# Designing a minibinder against a Reelin domain-containing protein

Our target is a Reelin domain-containing protein from Pieris macdunnoughi.

Target sequence: MISRLVVLFLLYWRHRTQPLSTIPYRFVASSAMYRPGMRITVSIEGVDTFKGFFIQARSVETNDWIGAWEKTPNTTVHPECSSVTHADPRDKSRATLVWRSPQHTHGRVYFTGTILKNYGTFWSNLIADAPQDPADLQIIG

Starting binder: MLRVTLDDGTEVEFDIPDDLDPTEQRIFPFKLPGSDNDNVAIINPFTKDGKRKALVAIYRDDEPELRVTTYELD

Co-folded model of the target and the binder:
């Protein structure tokens, strides 16, 4: 019994995401609530570097993909799934991503995805930390 | 089983469980023939217009960008 648990843990470590408690990055959003046409900033930063990310925006109410990311030279955007990825494999200590909400709705959004230090070291199904107070929602722009 | 064709024509297969949570990204490490380099696929299943699909993002050791493509699951 104990041997099986040790084997499962080793397989998990090699072929699965790293435990959340080991993440060396801050993954944060400026708001978890949106009004029509609002911009929310999503940031990844830390003392350690990362090579990549694949981040999605989803409605808390429906879990559907919502909104769109603003493209930068350092990112690729995927509008069909409300996702943003890195555009180059260089080591990064910071990424600042800007999400725009739908034009005619309001609600709650969460930002989820994967941050990769490298091919063997990654954290998946992360959720960005965000303020919960509605008064913290501001129009970015 | 999902078959992904890379830009160089190489095919890679991933065993996608039918019961994956569509809000989750699943990571599939893989190796290519003749290389010890590590690669990962980030796979996110979803349903659109009644069809099962997967977003597949390929992060290869020898490529500068993460490539994202949609595949049908059947």
């Amino acid at each position: 019994m104990i041997s099986r648990l040790v084997v499962l843990f080793l397989l998990y470590w090699r072929h699965r995401t790293q435990p959340l408690s080991t993440i060396p990055y801050r993954f944060v959003a400026s708001s978890a609530m949106y009004r029509p046409g609002m911009r929310i900033t999503v940031s990844i930063e830390g003392v350690d570097t990362f090579k990549g990310f694949f981040i999605q925006a989803r409605s808390v109410e429906t879990n559907d993909w919502i909104g769109a990311w603003e493209k930068t030279p350092n990112t690729t955007v995927h509008p069909e799934c409300s996702s943003v990825t890195h555009a180059d494999p260089r080591d990064k200590s910071r990424a600042t991503l800007v999400w725009r909400s739908p034009q005619h709705t309001h609600g709650r959004v969460y930002f989820t995805g994967t941050i990769l230090k490298n091919y063997g070291t990654f954290w998946s199904n992360l959720i960005a930390d965000a303020p919960q107070d509605p008064a913290d929602l501001q129009i970015i722009g | 089983m999902l078959r992904v064709t890379l830009d160089d024509g190489t095919e890679v297969e991933f065993d996608i469980p039918d019961d994956l949570d569509p809000t989750e990204q699943r990571i599939f490490p893989f190796k290519l023939p003749g290389s010890d380099n590590d690669n990962v696929a980030i796979i996110n299943p979803f349903t659109k217009d009644g069809k099962r699909k997967a977003l597949v993002a390929i992060y290869r050791d020898d490529e500068p960008e993460l490539r994202v493509t949609t595949y049908e699951l059947d």

Every structure and outcome here is a computed prediction, and nothing is measured.

## The loop around position 66 and the central strands

We begin with L66P, and predicted affinity goes up. In this binder loop, leucine rests against the target's F54, T85 and H86, while proline keeps only H86. The binder shifts, so that its Q25 hydrogen-bonds to target Q56 and its V40 reaches target F122, though some other contacts lapse. Proline restricts the backbone, which may favor a better seating. This mutant becomes the parent, our best design so far and the basis for comparison.

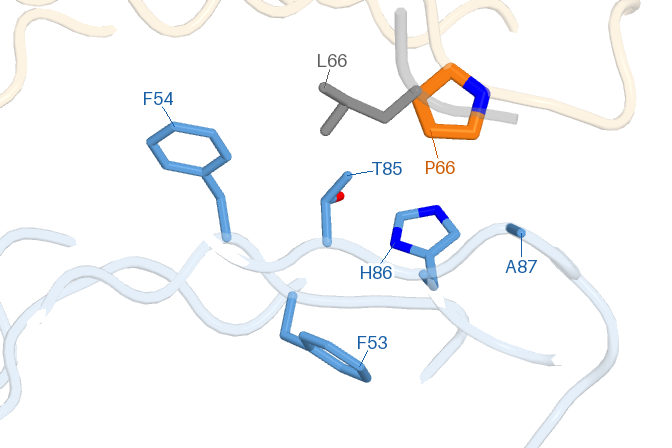
L66P beside target F54, T85 and H86, with the old side chain gray, the new one orange and target residues blue. Dashes in these pictures mark polar contacts in a single prediction; the text follows the consensus of the predictions, so the two can differ.

If the binder acquires I27K, the complex is predicted to be far less stable. The isoleucine, on strand 3, lies against target F122 and S124; with lysine, no reliable binding arrangement emerges. A charged group is probably costly to bury beside that aromatic ring. We keep the parent.

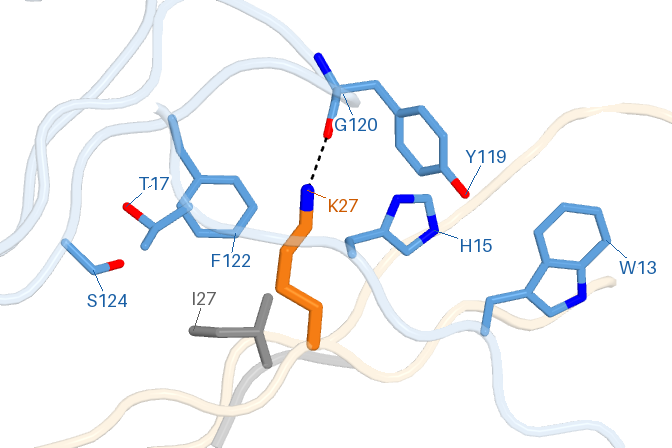
I27K with target residues including F122 and S124.

Predicted binding deteriorates after D38K and I42T together. The binder docks differently: its loop residue 38 leaves target Y119 and G120 to form a salt bridge with target D64 and touch W65 next door. On binder strand 4, the smaller, more polar threonine holds target F54 but loses T114. Either mutation could be responsible, and neither is kept.

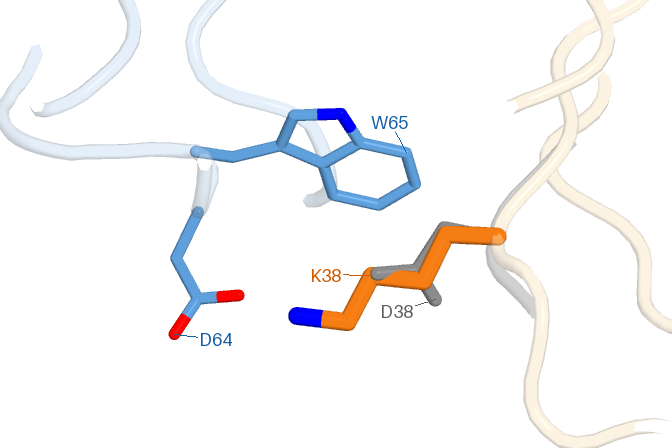
D38K near target D64 and W65, with the old binder laid onto the new pose.

Against the target, the E65I form is expected to perform on a par with the parent. Either side chain only grazes target A87, so a hydrophobic group in this loop seems to have little to bury. A salt bridge appears between binder D61 and target K51 without evident benefit, and E65 stays.

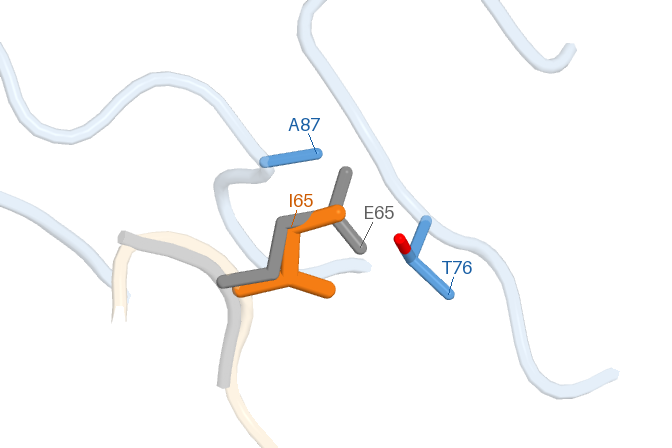
E65I beside target T76 and A87.

## Strand 3 and its surroundings

Now take Q25F with I27V: predicted affinity rises. In the loop before strand 3, glutamine's hydrogen bonds to target Q56 and T114 give way to a ring lying against target F54, Q56, T112, G113 and N125. The backbone hydrogen bond to target N125 survives.

Valine still touches target F122 and S124, and as the binder shifts, its backbone bonds to target H15 and R16. Binder F14 and F28 also meet target W13, and binder R26 meets target H15. Broader packing plausibly helps, though we cannot divide the credit. Both mutations enter the parent.

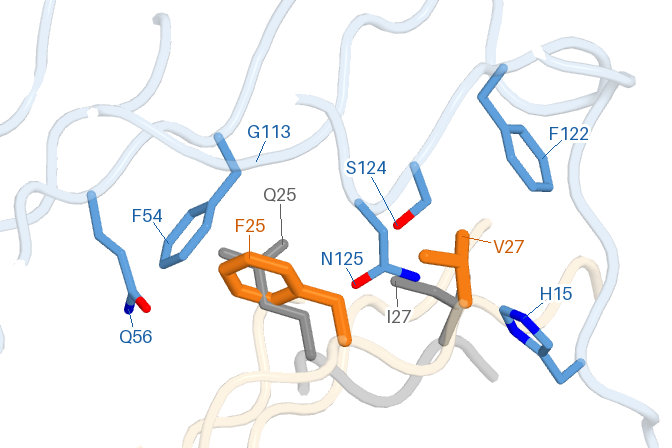
Q25F and I27V among target H15, F54, Q56, F122 and N125.

Suppose this parent acquires V27I and V40A: the modelled complex becomes much less stable. Isoleucine touches target T114 and F122, but the backbone bonds to target H15 and R16 vanish. On strand 4, alanine retains target Y119 while falling short of F122. Extra bulk at one site and too little at the other may both disturb the fit around that ring. The valines stay.

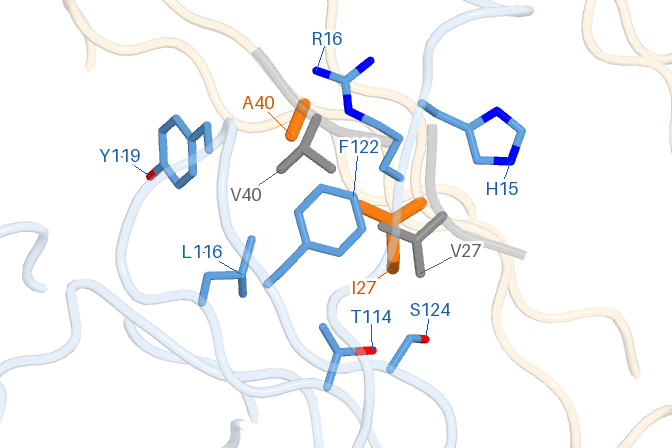
V27I and V40A with target H15, R16, T114, Y119 and F122.

After F30M and P66I, computed binding weakens. On strand 3, phenylalanine leans on target W13, whereas methionine merely brushes target L11. In the loop, isoleucine touches target H86 as well as T85, yet the binder moves and its F14 also loses target W13. The lost aromatic packing may outweigh the gain, and we set the pair aside.

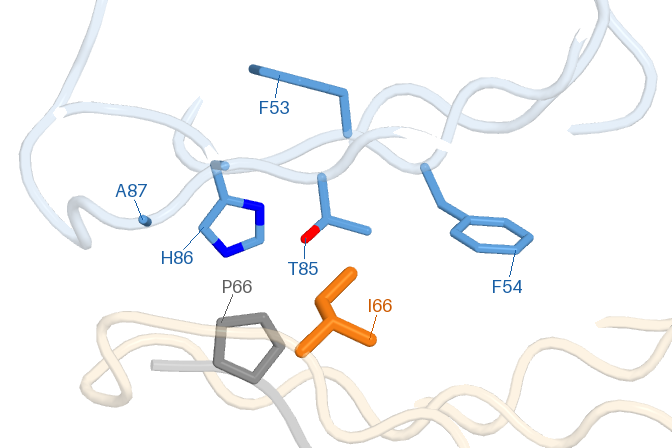
P66I near target F54, T85 and H86.

For F14T with F30H, predicted affinity is sharply down. Both phenylalanines, on binder strands 2 and 3, rest on target W13. Threonine finds no lasting partner, histidine just skims target L8, and binder V27 loses its backbone bonds. These more polar residues presumably cover tryptophan poorly, and the parent stands.

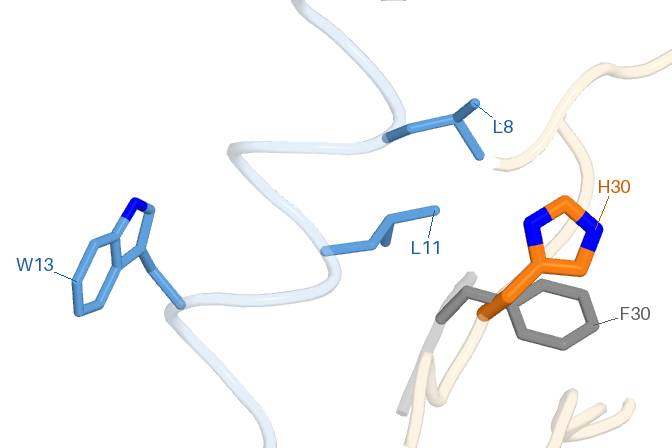
F30H with target L8, L11 and W13.

## Positions 23 to 31 and the neighboring strand

With F25A alone, predicted affinity drops steeply. Alanine preserves the backbone bond to target N125 but gives up all the ring's packing, including that on target F54, Q56 and T112. This single mutation suggests that the side chain matters in its own right, with a methyl group too small to fill the space. We retain F25.

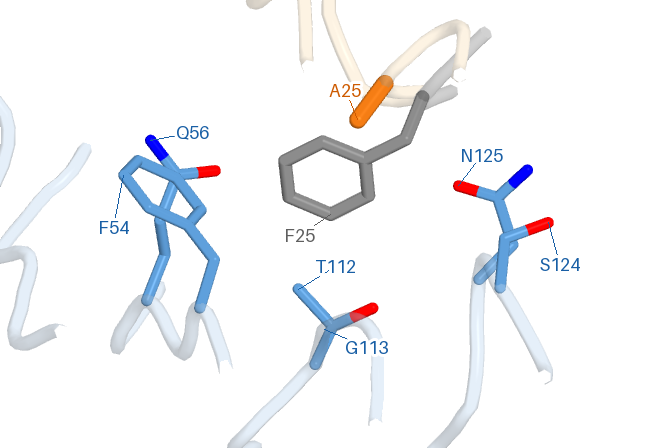
F25A among target F54, Q56, T112, G113 and N125.

Give the binder F25S and R26S, and we expect a less stable complex. Serine 25 likewise keeps only the backbone bond to target N125, and serine 26 loses arginine's contact with target H15. The missing ring is again a likely cause, although the contacts don't explain why this pair suffers less than F25A. Neither is carried forward.

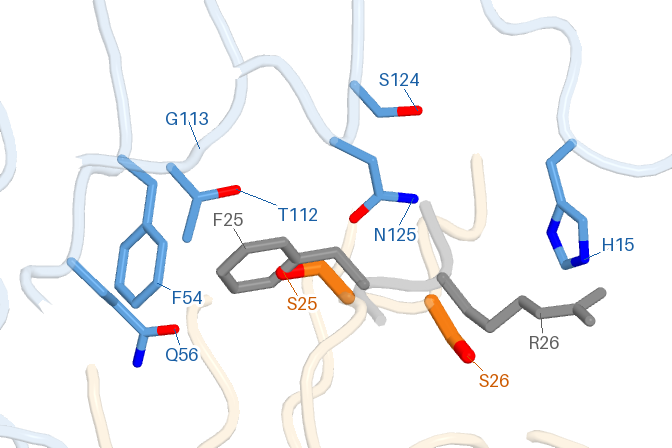
F25S and R26S beside target H15, F54, Q56 and N125.

Modelled binding deteriorates badly after E24A. Both glutamate and alanine scarcely reach target N125, so the local contacts offer no explanation. Farther away, binder F14 loses target W13, and binder R26 and V27 lose their contacts with target H15. The glutamate may act indirectly, through loop shape or charge, and it stays.

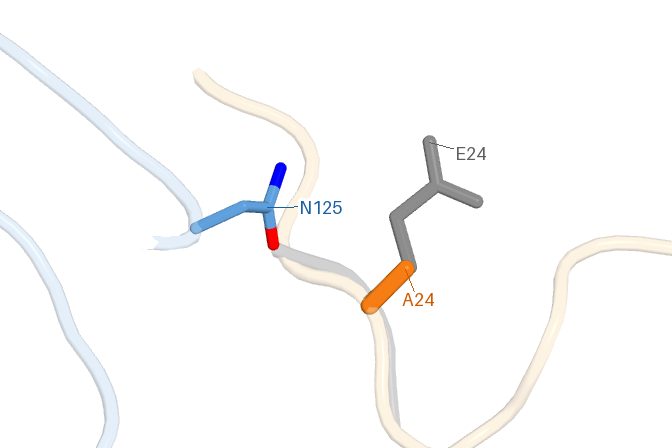
E24A next to target N125.

The form carrying T23D and K31E is predicted to perform far worse than the parent. In place of threonine's packing on target N63, aspartate hydrogen-bonds to it and forms a salt bridge with target R58. But in the loop after strand 3, glutamate loses lysine's contact with target W13, and nearby contacts with target H15 go too. An attractive new salt bridge evidently need not mean a better design, and we discard the pair.

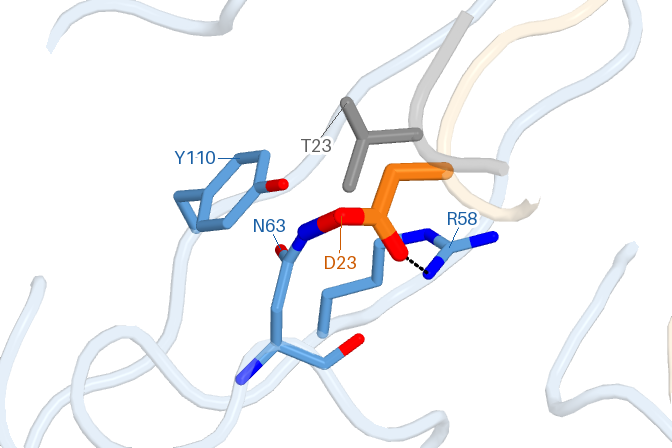
T23D with target R58, N63 and Y110.

For P29E with I42V, computed affinity falls a long way. The strand 3 proline sits against target R16 and F122; glutamate lies against target W13 instead, with the binder displaced. Valine 42 loses target F54 and hardly reaches T114. Both mutants that shorten binder I42 fare poorly, which hints that its bulk matters, but neither isolates it. The parent is unchanged.

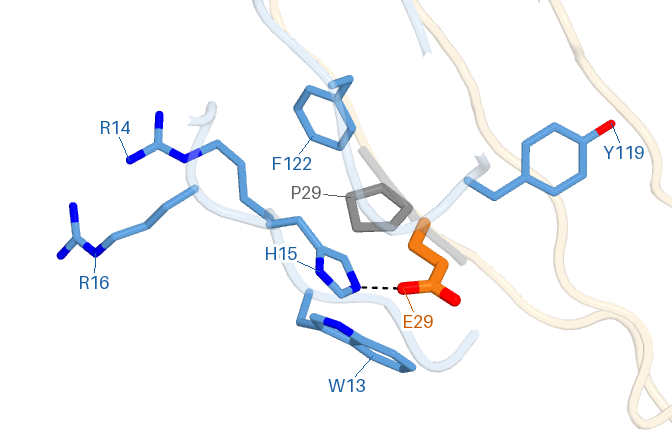
P29E near target W13, R16 and F122.

## Around target Y119 and the binder's periphery

Assuming the binder acquires L20M and Y59M, the complex is predicted to be more stable. Loop position 20 has no persistent target contact either way. On strand 5, methionine gives up tyrosine's hydrogen bond to target T85 but still nestles against target H86, L116 and Y119. Binder E65 gains a hydrogen bond to target T76, while binder F14 loses target W13 and binder F25 loses target Q56 and T112.

A flexible side chain may fit better at 59, though an indirect effect from position 20 is also possible. This mutant is our new parent.

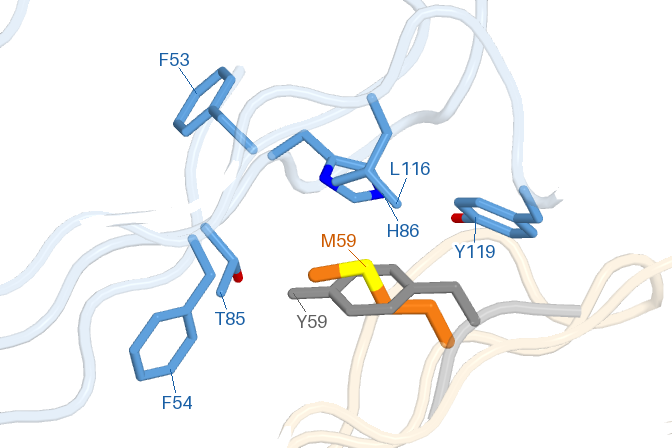
Y59M among target T85, H86, L116 and Y119.

Predicted binding remains comparable after D61E. The longer loop side chain settles against target Y119, which aspartate only brushes, but binder V40 loses its contact with that same ring. The changes may simply cancel, and we keep D61.

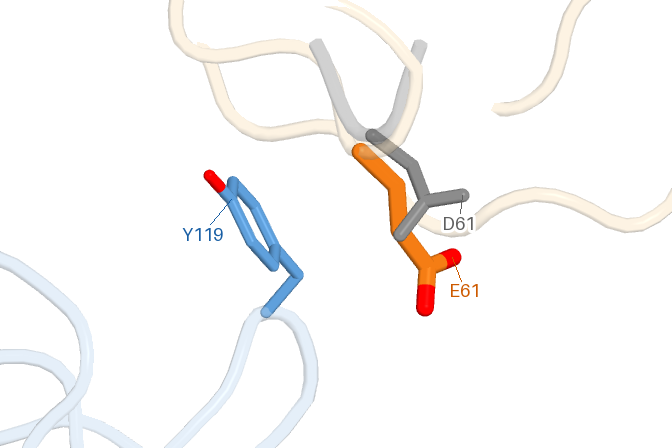
D61E beside target Y119.

The N39F form performs about as well as the parent in the predictions. At this strand 4 position, phenylalanine makes no more than asparagine's glancing contact with target Y119. A large ring probably offers little unless it faces a surface it can cover, and we leave it out.

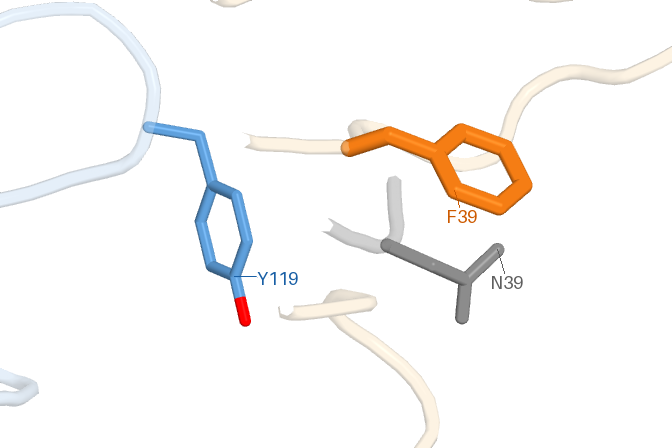
N39F beside target Y119.

With D38R and P66T, predicted affinity is flat. Arginine keeps target Y119, loses G120 and hydrogen-bonds to target N118. Threonine holds target T85 but lets go of H86. So a positive charge at binder position 38 can be tolerated, at least in this pairing, but the parent stays.

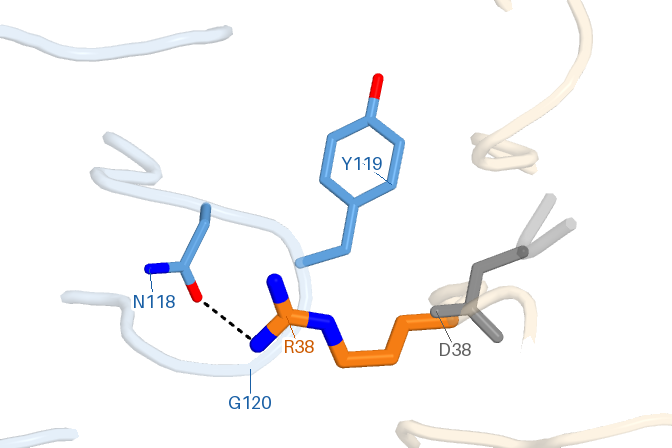
D38R with target N118, Y119 and G120.

Should the binder acquire F28L and R60A, the modelled complex is less stable. Position 28, on strand 3, has no lasting target contact before or after, and loop position 60 only skims target Y119. Elsewhere, binder L55 loses target W65 and binder E65 loses its bond to target T76, although binder F25 packs more fully. The cause looks indirect, and neither mutation is adopted.

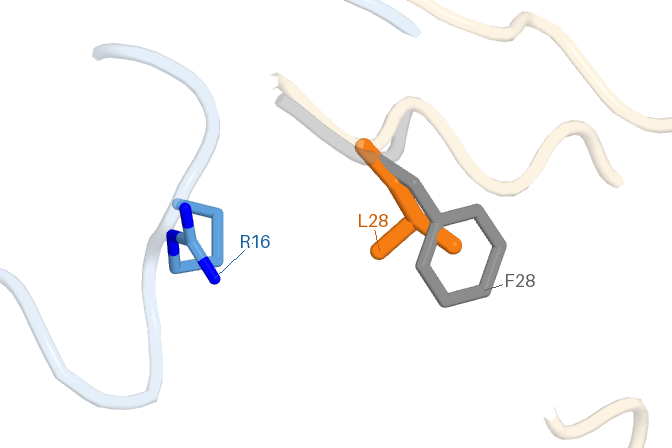
F28L near target R16.

## The whole interface

The best design therefore carries L20M, Q25F, I27V, Y59M and L66P. It is predicted to bind far better than the starting binder, with a confidently modelled interface.

Final sequence: MLRVTLDDGTEVEFDIPDDMDPTEFRVFPFKLPGSDNDNVAIINPFTKDGKRKALVAIMRDDEPEPRVTTYELD

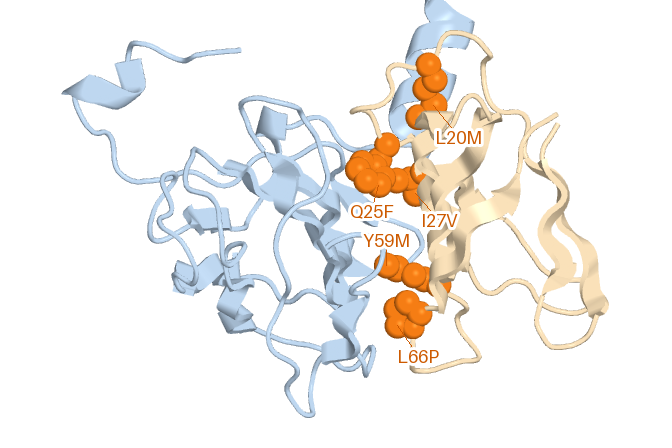
The final complex, with the target pale blue, the binder pale orange and side chains that differ from the start as orange spheres.

So what does this target want? The predictions favor a largely hydrophobic face. They prefer a large ring at binder position 25 against target F54, and compact nonpolar residues at 27 and 40 around target F122. Binder I42 covers target T114, binder M59 lies against target H86, L116 and Y119, and proline suits position 66 beside target T85 and H86. Binder F46 and L55 meet target W65, and binder N44 hydrogen-bonds to target R58, though no mutant tests those positions.

The predictions argue against lysine at 27, small residues at 25 and alanine in place of E24. Less directly, paired mutations caution against shrinking binder V40 or I42, or making F14, P29 or F30 more polar. Contacts with the target's W13 to R16 stretch fade in many poorer mutants, yet the best design does not steadily make them either, so they appear dispensable. Finally, hydrophobic side chains at the binder's marginal positions 39 and 65 bring no predicted gain, and new salt bridges do not rescue mutants that lose packing elsewhere.